# A minibinder for restriction endonuclease subunit R

Our target is bacterial restriction endonuclease subunit R, possibly a single domain of it.

Target sequence: MAYSDFTLDRIVSDFGIDVIESRDYFADRPTVTPPDWLAQFLQINTPIAVAINTEKARSEMIIAPILLALKHWFNDQISLFSGNEFNVDSELGLTGRVDFLISQSSEQLWIKAPVLTIVEAKNENLNAGLGQCIAELIAADRFNRQRGNERSPLYGLVTTGSLWKFLEFRGDQVTIDLREYAIEPLDRLFGILVSCVEAKSQNSN

Starting binder: SSPELEDLIKEFKEAILEVLGNEEDMKMAFDIFEVFAEKYPGDEEKQMKFLKDEISFLEKYIEKERANQ

Modelled complex:
Amino acid sequence: MAYSDFTLDRIVSDFGIDVIESRDYFADRPTVTPPDWLAQFLQINTPIAVAINTEKARSEMIIAPILLALKHWFNDQISLFSGNEFNVDSELGLTGRVDFLISQSSEQLWIKAPVLTIVEAKNENLNAGLGQCIAELIAADRFNRQRGNERSPLYGLVTTGSLWKFLEFRGDQVTIDLREYAIEPLDRLFGILVSCVEAKSQNSN
Amino acid sequence: SSPELEDLIKEFKEAILEVLGNEEDMKMAFDIFEVFAEKYPGDEEKQMKFLKDEISFLEKYIEKERANQ
Repeated sequence: MAYSDFTLDRIVSDFGIDVIESRDYFADRPTVTPPDWLAQFLQINTPIAVAINTEKARSEMIIAPILLALKHWFNDQISLFSGNEFNVDSELGLTGRVDFLISQSSEQLWIKAPVLTIVEAKNENLNAGLGQCIAELIAADRFNRQRGNERSPLYGLVTTGSLWKFLEFRGDQVTIDLREYAIEPLDRLFGILVSCVEAKSQNSN
Repeated sequence: SSPELEDLIKEFKEAILEVLGNEEDMKMAFDIFEVFAEKYPGDEEKQMKFLKDEISFLEKYIEKERANQ
């Protein structure tokens, strides 16, 4: 059993997580203008990624550049991990590789708590990634608590690069925003991403 | 791979590093070339054109940033 084996119904049955569906939950987050290089980079590379249309192409040519711009925006005070093993509890199936993980730390060699954000990449059908994303959020919450570095809420993203779905996780419930946010306008998308990182736990280090 | 392609790969990494400011981020961003090369294996002309276009974009951005400092 691993992250990729989880569906929404299995998340509810195995972990007792309340799944709340909301519309436009993230729509009112402030816009943020990303670095100029990001917009130009995406204009050149997004058509190439879409033409190749694999998870890897979308991850490397669209998603990773956006997340790197986010890291740069925070002056490298957050860390970004790509394709890392994140093994928290193999008996519960909370094990496997995570596409992208953001930690509130400047540490680049290992994942240091608190984990803030989980990103699950898809080449289509965003809803198919929701179960895996939530399993990874459950693991991140456990990882943080085990290290005395509790953080709530945590944020999850499922994305093709072109369309983004956002989740807010509070340990006993997850709110799924039913709205799919497009890559354009980029300042709206980037603003939501910034807001997910800026959210601070009262128990943060 | 040809020496010209290898020189372009090196130049691309250096340009990314200048924009992003550290080697870990540069390595992550460089993966866009690996994805492209995997799609067009052995097509060095297409791979070199991709790198030249990417480098040209990054150099224009770097030049703009230097002019603004």

Every structure and binding effect we look at is a computed prediction, and nothing has been measured.

## Around the target's Trp37 and Lys71

We begin with F57Y, in helix 3 of the binder, and the modelled interaction gets much weaker. In the starting design, our incumbent for now, Phe57 lies against the target's Trp37, Gln40, Phe41 and Ile44. Tyrosine adds only a hydroxyl, yet the variant cannot be placed reliably on the target. That polar group may be awkward among mostly nonpolar neighbours.

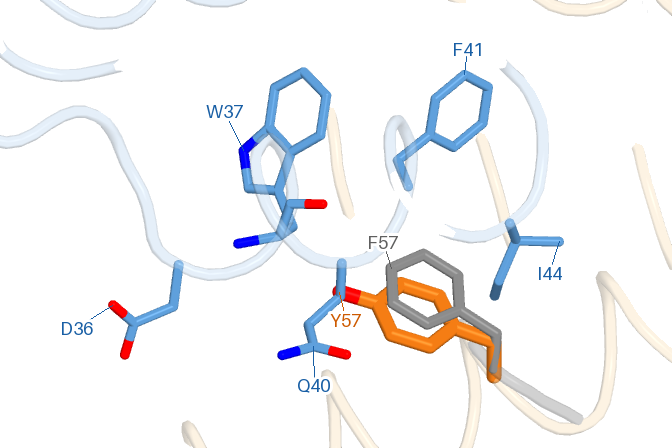
F57Y, laid onto the incumbent's pose, with the old side chain gray, the new one orange, and the target's Asp36, Trp37, Gln40, Phe41 and Ile44 blue. These views use one predicted model apiece and draw its polar contacts as dashes; the text goes by what most predictions agree on, which may be fewer bonds.

Now take D25I, in helix 2. This mutation also greatly weakens the modelled interaction. The binder's Asp25 touches the target's Leu68 and forms a salt bridge with its Lys71, while sitting near the like charge of its Asp76. Isoleucine removes both attraction and repulsion, and no dependable binding arrangement emerges, which suggests that the attraction matters more.

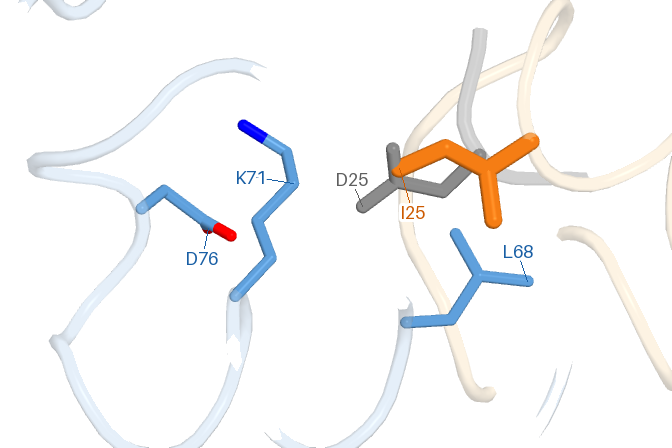
D25I beside the target's Leu68, Lys71 and Asp76.

What about D25W? Again the modelled interaction is far weaker, and the binder's placement is uncertain. Tryptophan offers plenty of surface, but like isoleucine it cannot form a salt bridge with the target's Lys71. We can infer that nonpolar bulk is a poor substitute for this charge pair.

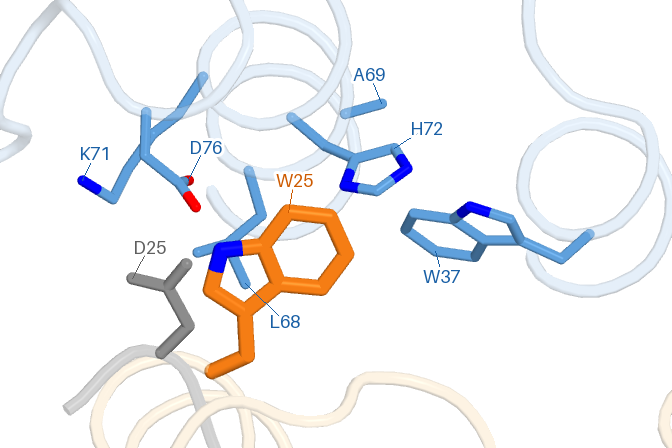
D25W with the target's Trp37, Leu68, Ala69, Lys71, His72 and Asp76.

Back in helix 3, F57L makes the modelled interaction much weaker. Leucine stays nonpolar but gives up the ring that meets the target's Trp37 and Phe41. The starting design may depend on that particular fit, although we have no trustworthy complex in which to check.

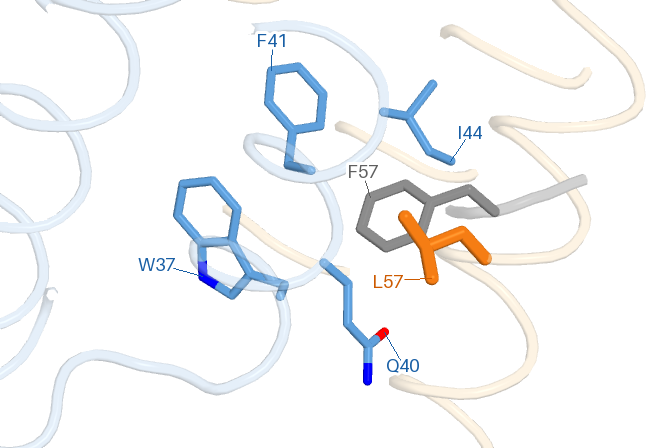
L57 replacing the binder's phenylalanine in F57L, near the target's Trp37, Gln40, Phe41 and Ile44.

## Around the target's Asn45, Ile48 and Lys56

With E54L, one turn away in helix 3, the modelled interaction weakens sharply. The binder's Glu54 makes a hydrogen bond to the target's Asn45, which a leucine side chain cannot do. Losing that bond is a plausible reason why the variant finds no convincing position.

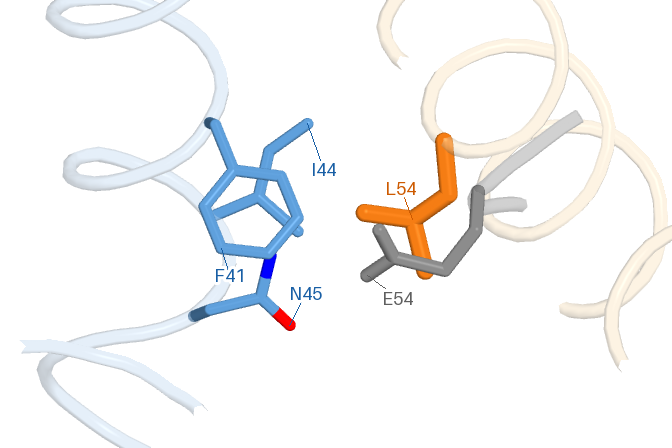
E54L with the target's Phe41, Ile44 and Asn45.

Next comes E38S, in helix 2, which leaves the modelled interaction far weaker and the docking unresolved. The binder's Glu38 only grazes the target's Lys56, so direct contact hardly explains so large an effect. Longer-range attraction between their charges may contribute.

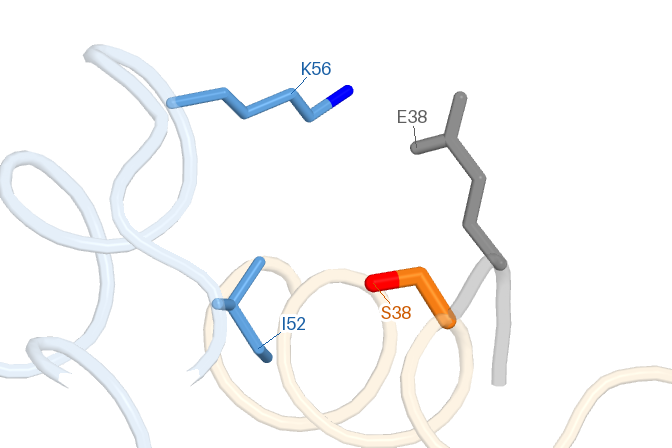
E38S, laid onto the incumbent's pose, near the target's Ile52 and Lys56.

In helix 3, F50K gives us a much weaker modelled interaction. The binder's Phe50 rests on the target's Ile48, whereas the lysine variant has no well-defined place to sit. Putting a charge against a nonpolar surface is probably costly, because the charge must give up some of its water.

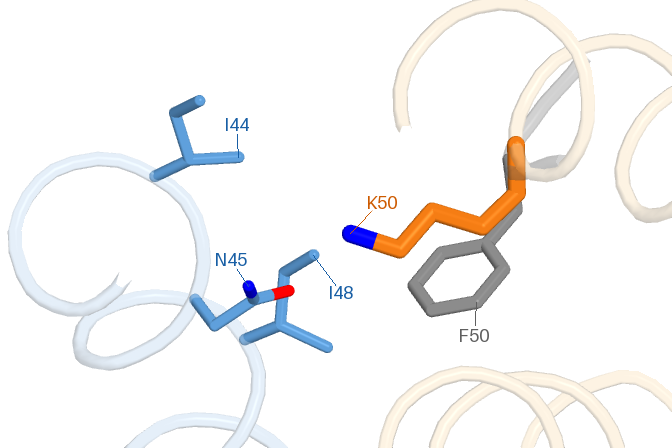
F50K, laid onto the incumbent's pose, with the target's Ile44, Asn45 and Ile48.

Still working from the starting design, we try E54H, and the modelled interaction gets much stronger. Histidine keeps the hydrogen bond to the target's Asn45 and also settles against its Phe41 and Ile44. Elsewhere, the binder's Glu24 comes into contact with the target's Gln108. Recall that leucine here offers nonpolar surface alone. Histidine seems to suit the site because its ring can both pack and hydrogen-bond. This variant becomes the incumbent.

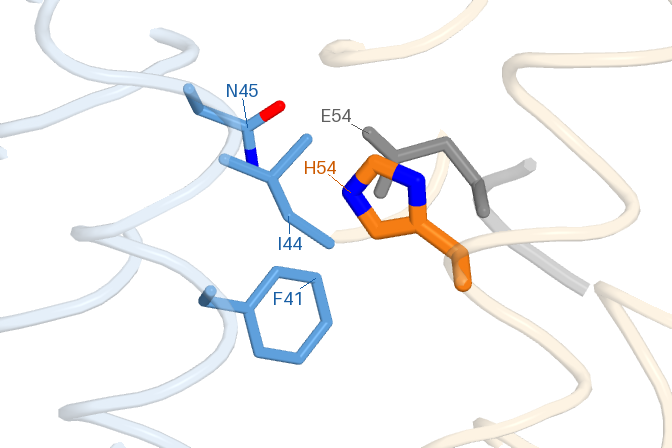
E54H with the target's Phe41, Ile44 and Asn45.

On that background, E38V weakens the modelled interaction by a wide margin. In the new incumbent, Glu38 forms a salt bridge with the target's Lys56. Valine cannot, and the prediction no longer settles on a complex. Polar serine and nonpolar valine fare alike, which points to the negative charge as the useful feature.

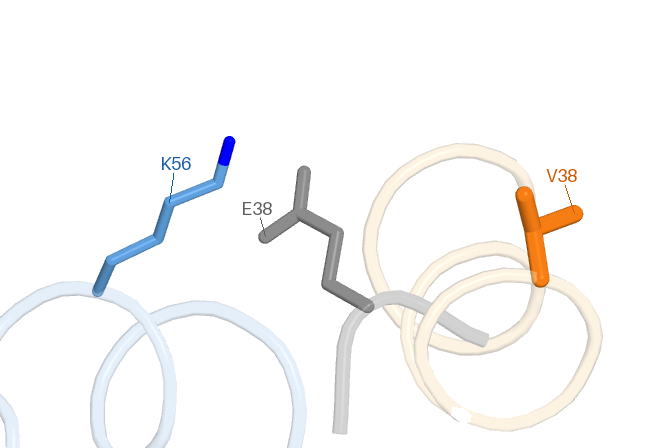
E38V, laid onto the incumbent's pose, beside the target's Lys56.

## Along the binder's helices 1 and 2

We turn to A29L, in helix 2, and find a far stronger modelled interaction. The binder's Ala29 scarcely reaches the target's Leu68, while leucine fits against the target's Trp37, Phe41, Pro65 and Leu68. The likely gain comes from filling a nonpolar hollow that a methyl group leaves open.

The surroundings shift too. The binder's Phe12 now meets the target's Phe41, and the binder's Tyr61 meets the target's Pro35. Meanwhile, binder residues Glu24, Val35 and Phe57 lose touch with target residues Gln108, Lys56 and Trp37, respectively. We carry A29L forward alongside E54H.

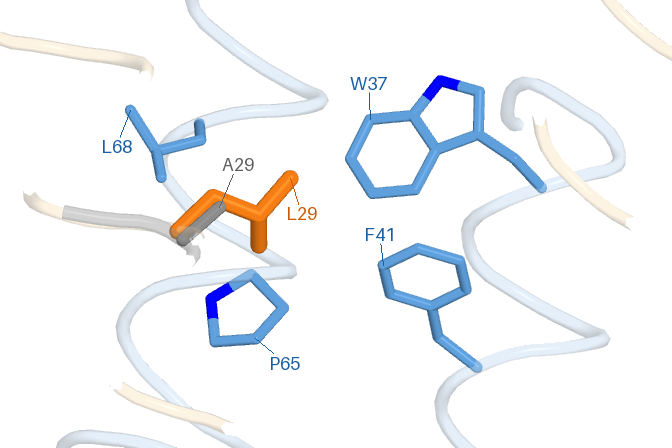
A29L among the target's Trp37, Phe41, Pro65 and Leu68.

Over in helix 1, L20E makes the modelled interaction much weaker. The incumbent's Leu20 leans on the target's His72, and with glutamate there the binder cannot be positioned with any certainty. Presumably this spot needs nonpolar packing and accommodates a charge poorly.

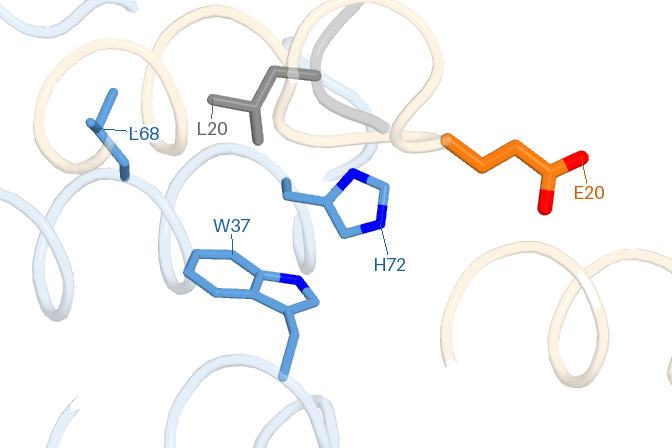
L20E, laid onto the incumbent's pose, with the target's Trp37, Leu68 and His72.

Now consider D31G, in helix 2. The modelled interaction gets stronger. The binder's Asp31 sits against the target's Glu60, bringing negative charges together, whereas glycine only brushes that residue. Glycine usually makes a helix less stable, so relief of the repulsion appears to outweigh any such cost. D31G joins A29L and E54H in the incumbent.

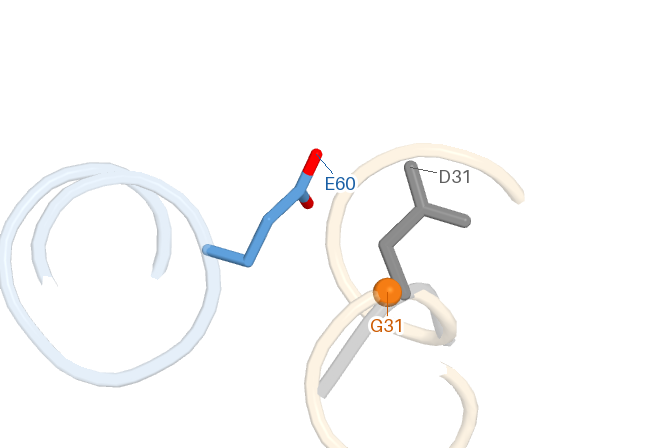
D31G beside the target's Glu60.

## Along the binder's helix 3

With L58V, the modelled interaction stays about the same. The binder's Leu58 contacts the target's Trp37 and Phe41, and the shorter valine reaches only Phe41. Touching the tryptophan from this position seems dispensable, but there is no clear gain, so the incumbent keeps leucine.

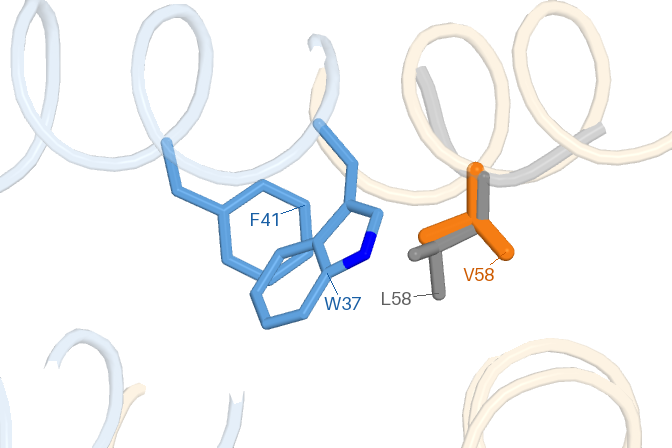
L58V with the target's Trp37 and Phe41.

We return to position 57 with F57T, and see little change in the modelled interaction. The incumbent's Phe57 lies against the target's Gln40, Phe41 and Ile44. Threonine trades the target's Ile44 for its Trp37 and adds a hydrogen bond to Gln40, while the binder's Asp53 also loses contact with Ile44. Those gains and losses may roughly cancel, and phenylalanine stays.

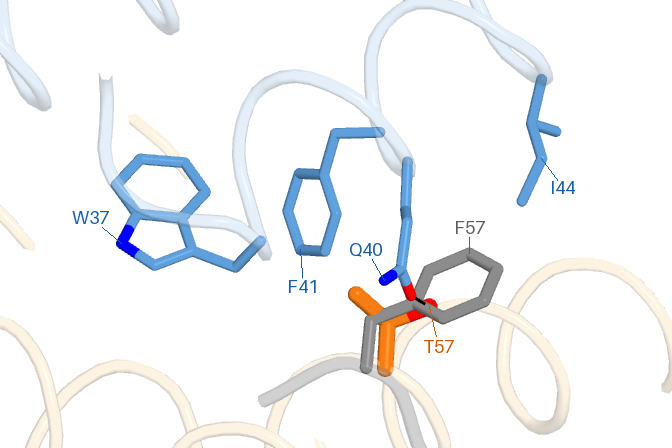
F57T near the target's Trp37, Gln40, Phe41 and Ile44.

Farther along the helix, K64Q leaves the modelled interaction essentially level. The binder's Lys64 forms a salt bridge with the target's Asp36, which glutamine hardly reaches. So a salt bridge need not be important, perhaps because water competes for charges near the end of this helix. The incumbent stands.

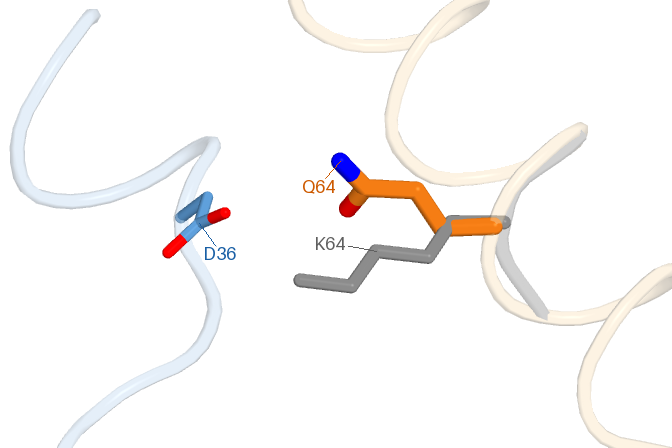
K64Q beside the target's Asp36.

How does F57I fare? The modelled interaction is about as strong as the incumbent's, and the mutation is not kept. Isoleucine touches the target's Trp37, Gln40 and Phe41, while the target's Ile44 loses contact with both this position and the binder's Asp53. Isoleucine manages without threonine's hydrogen bond, suggesting that the bond is not needed.

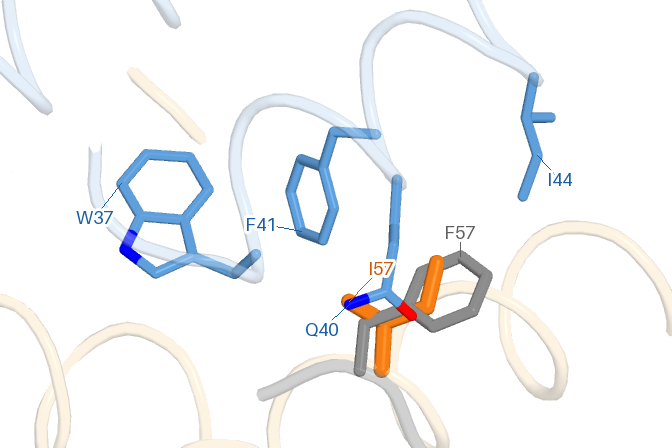
F57I near the target's Trp37, Gln40, Phe41 and Ile44.

With F57V, the modelled interaction again holds roughly steady, and the incumbent remains. Valine makes the same exchange of the target's Ile44 for its Trp37. The binder's Val35 regains the target's Lys56, the binder's Asp53 parts from Ile44, and the binder's Val19 loses its backbone hydrogen bond to the target's His72.

Notice that threonine, isoleucine and valine are tolerated here, while tyrosine and leucine are very costly in the starting design. The improved interface may depend less on position 57. But the side chains and the backgrounds both differ, so we cannot separate their effects.

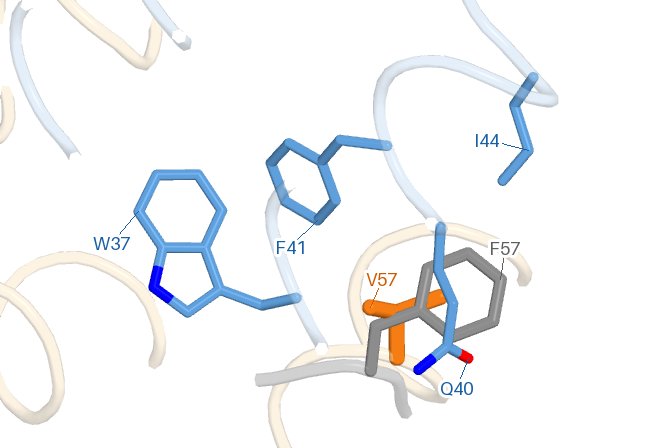
F57V near the target's Trp37, Gln40, Phe41 and Ile44.

## The whole interface

Our best design carries A29L, D31G and E54H, and its modelled interaction is much stronger than that of the starting binder.

Final binder: SSPELEDLIKEFKEAILEVLGNEEDMKMLFGIFEVFAEKYPGDEEKQMKFLKDHISFLEKYIEKERANQ

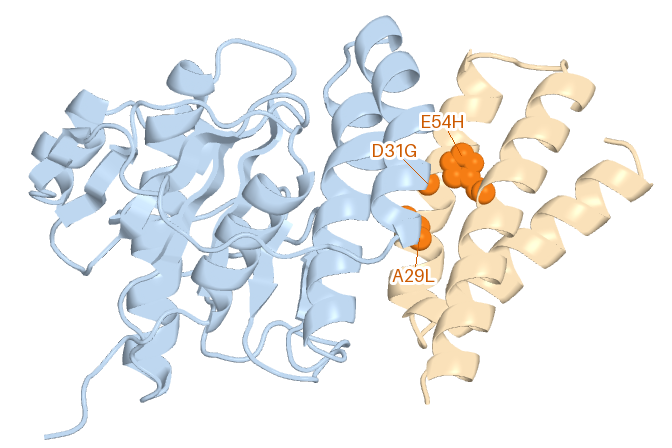
The final complex, with the target pale blue, the binder pale orange, and the A29L, D31G and E54H positions as orange spheres.

So what does this target want from a binder? The predictions favor covering its nonpolar surface around Trp37, Phe41, Ile44 and Leu68 while satisfying the polar groups nearby. The large gains come from leucine at binder position 29, long enough to reach that surface, and histidine at 54, which packs while keeping a hydrogen bond to the target's Asn45. They also favor keeping the binder's nonpolar Leu20 and Phe50 over the charged replacements tried.

The preferred charges follow the target's own. The predictions favor aspartate at binder position 25 and glutamate at 38, opposite the target's Lys71 and Lys56, and glycine over aspartate at 31, beside the target's Glu60. In the improved design, binder positions 57, 58 and 64 allow some latitude. What the predictions discourage is burying a charge, placing like charges together, or giving up the polar partnerships at binder positions 25, 38 and 54 for nonpolar bulk alone.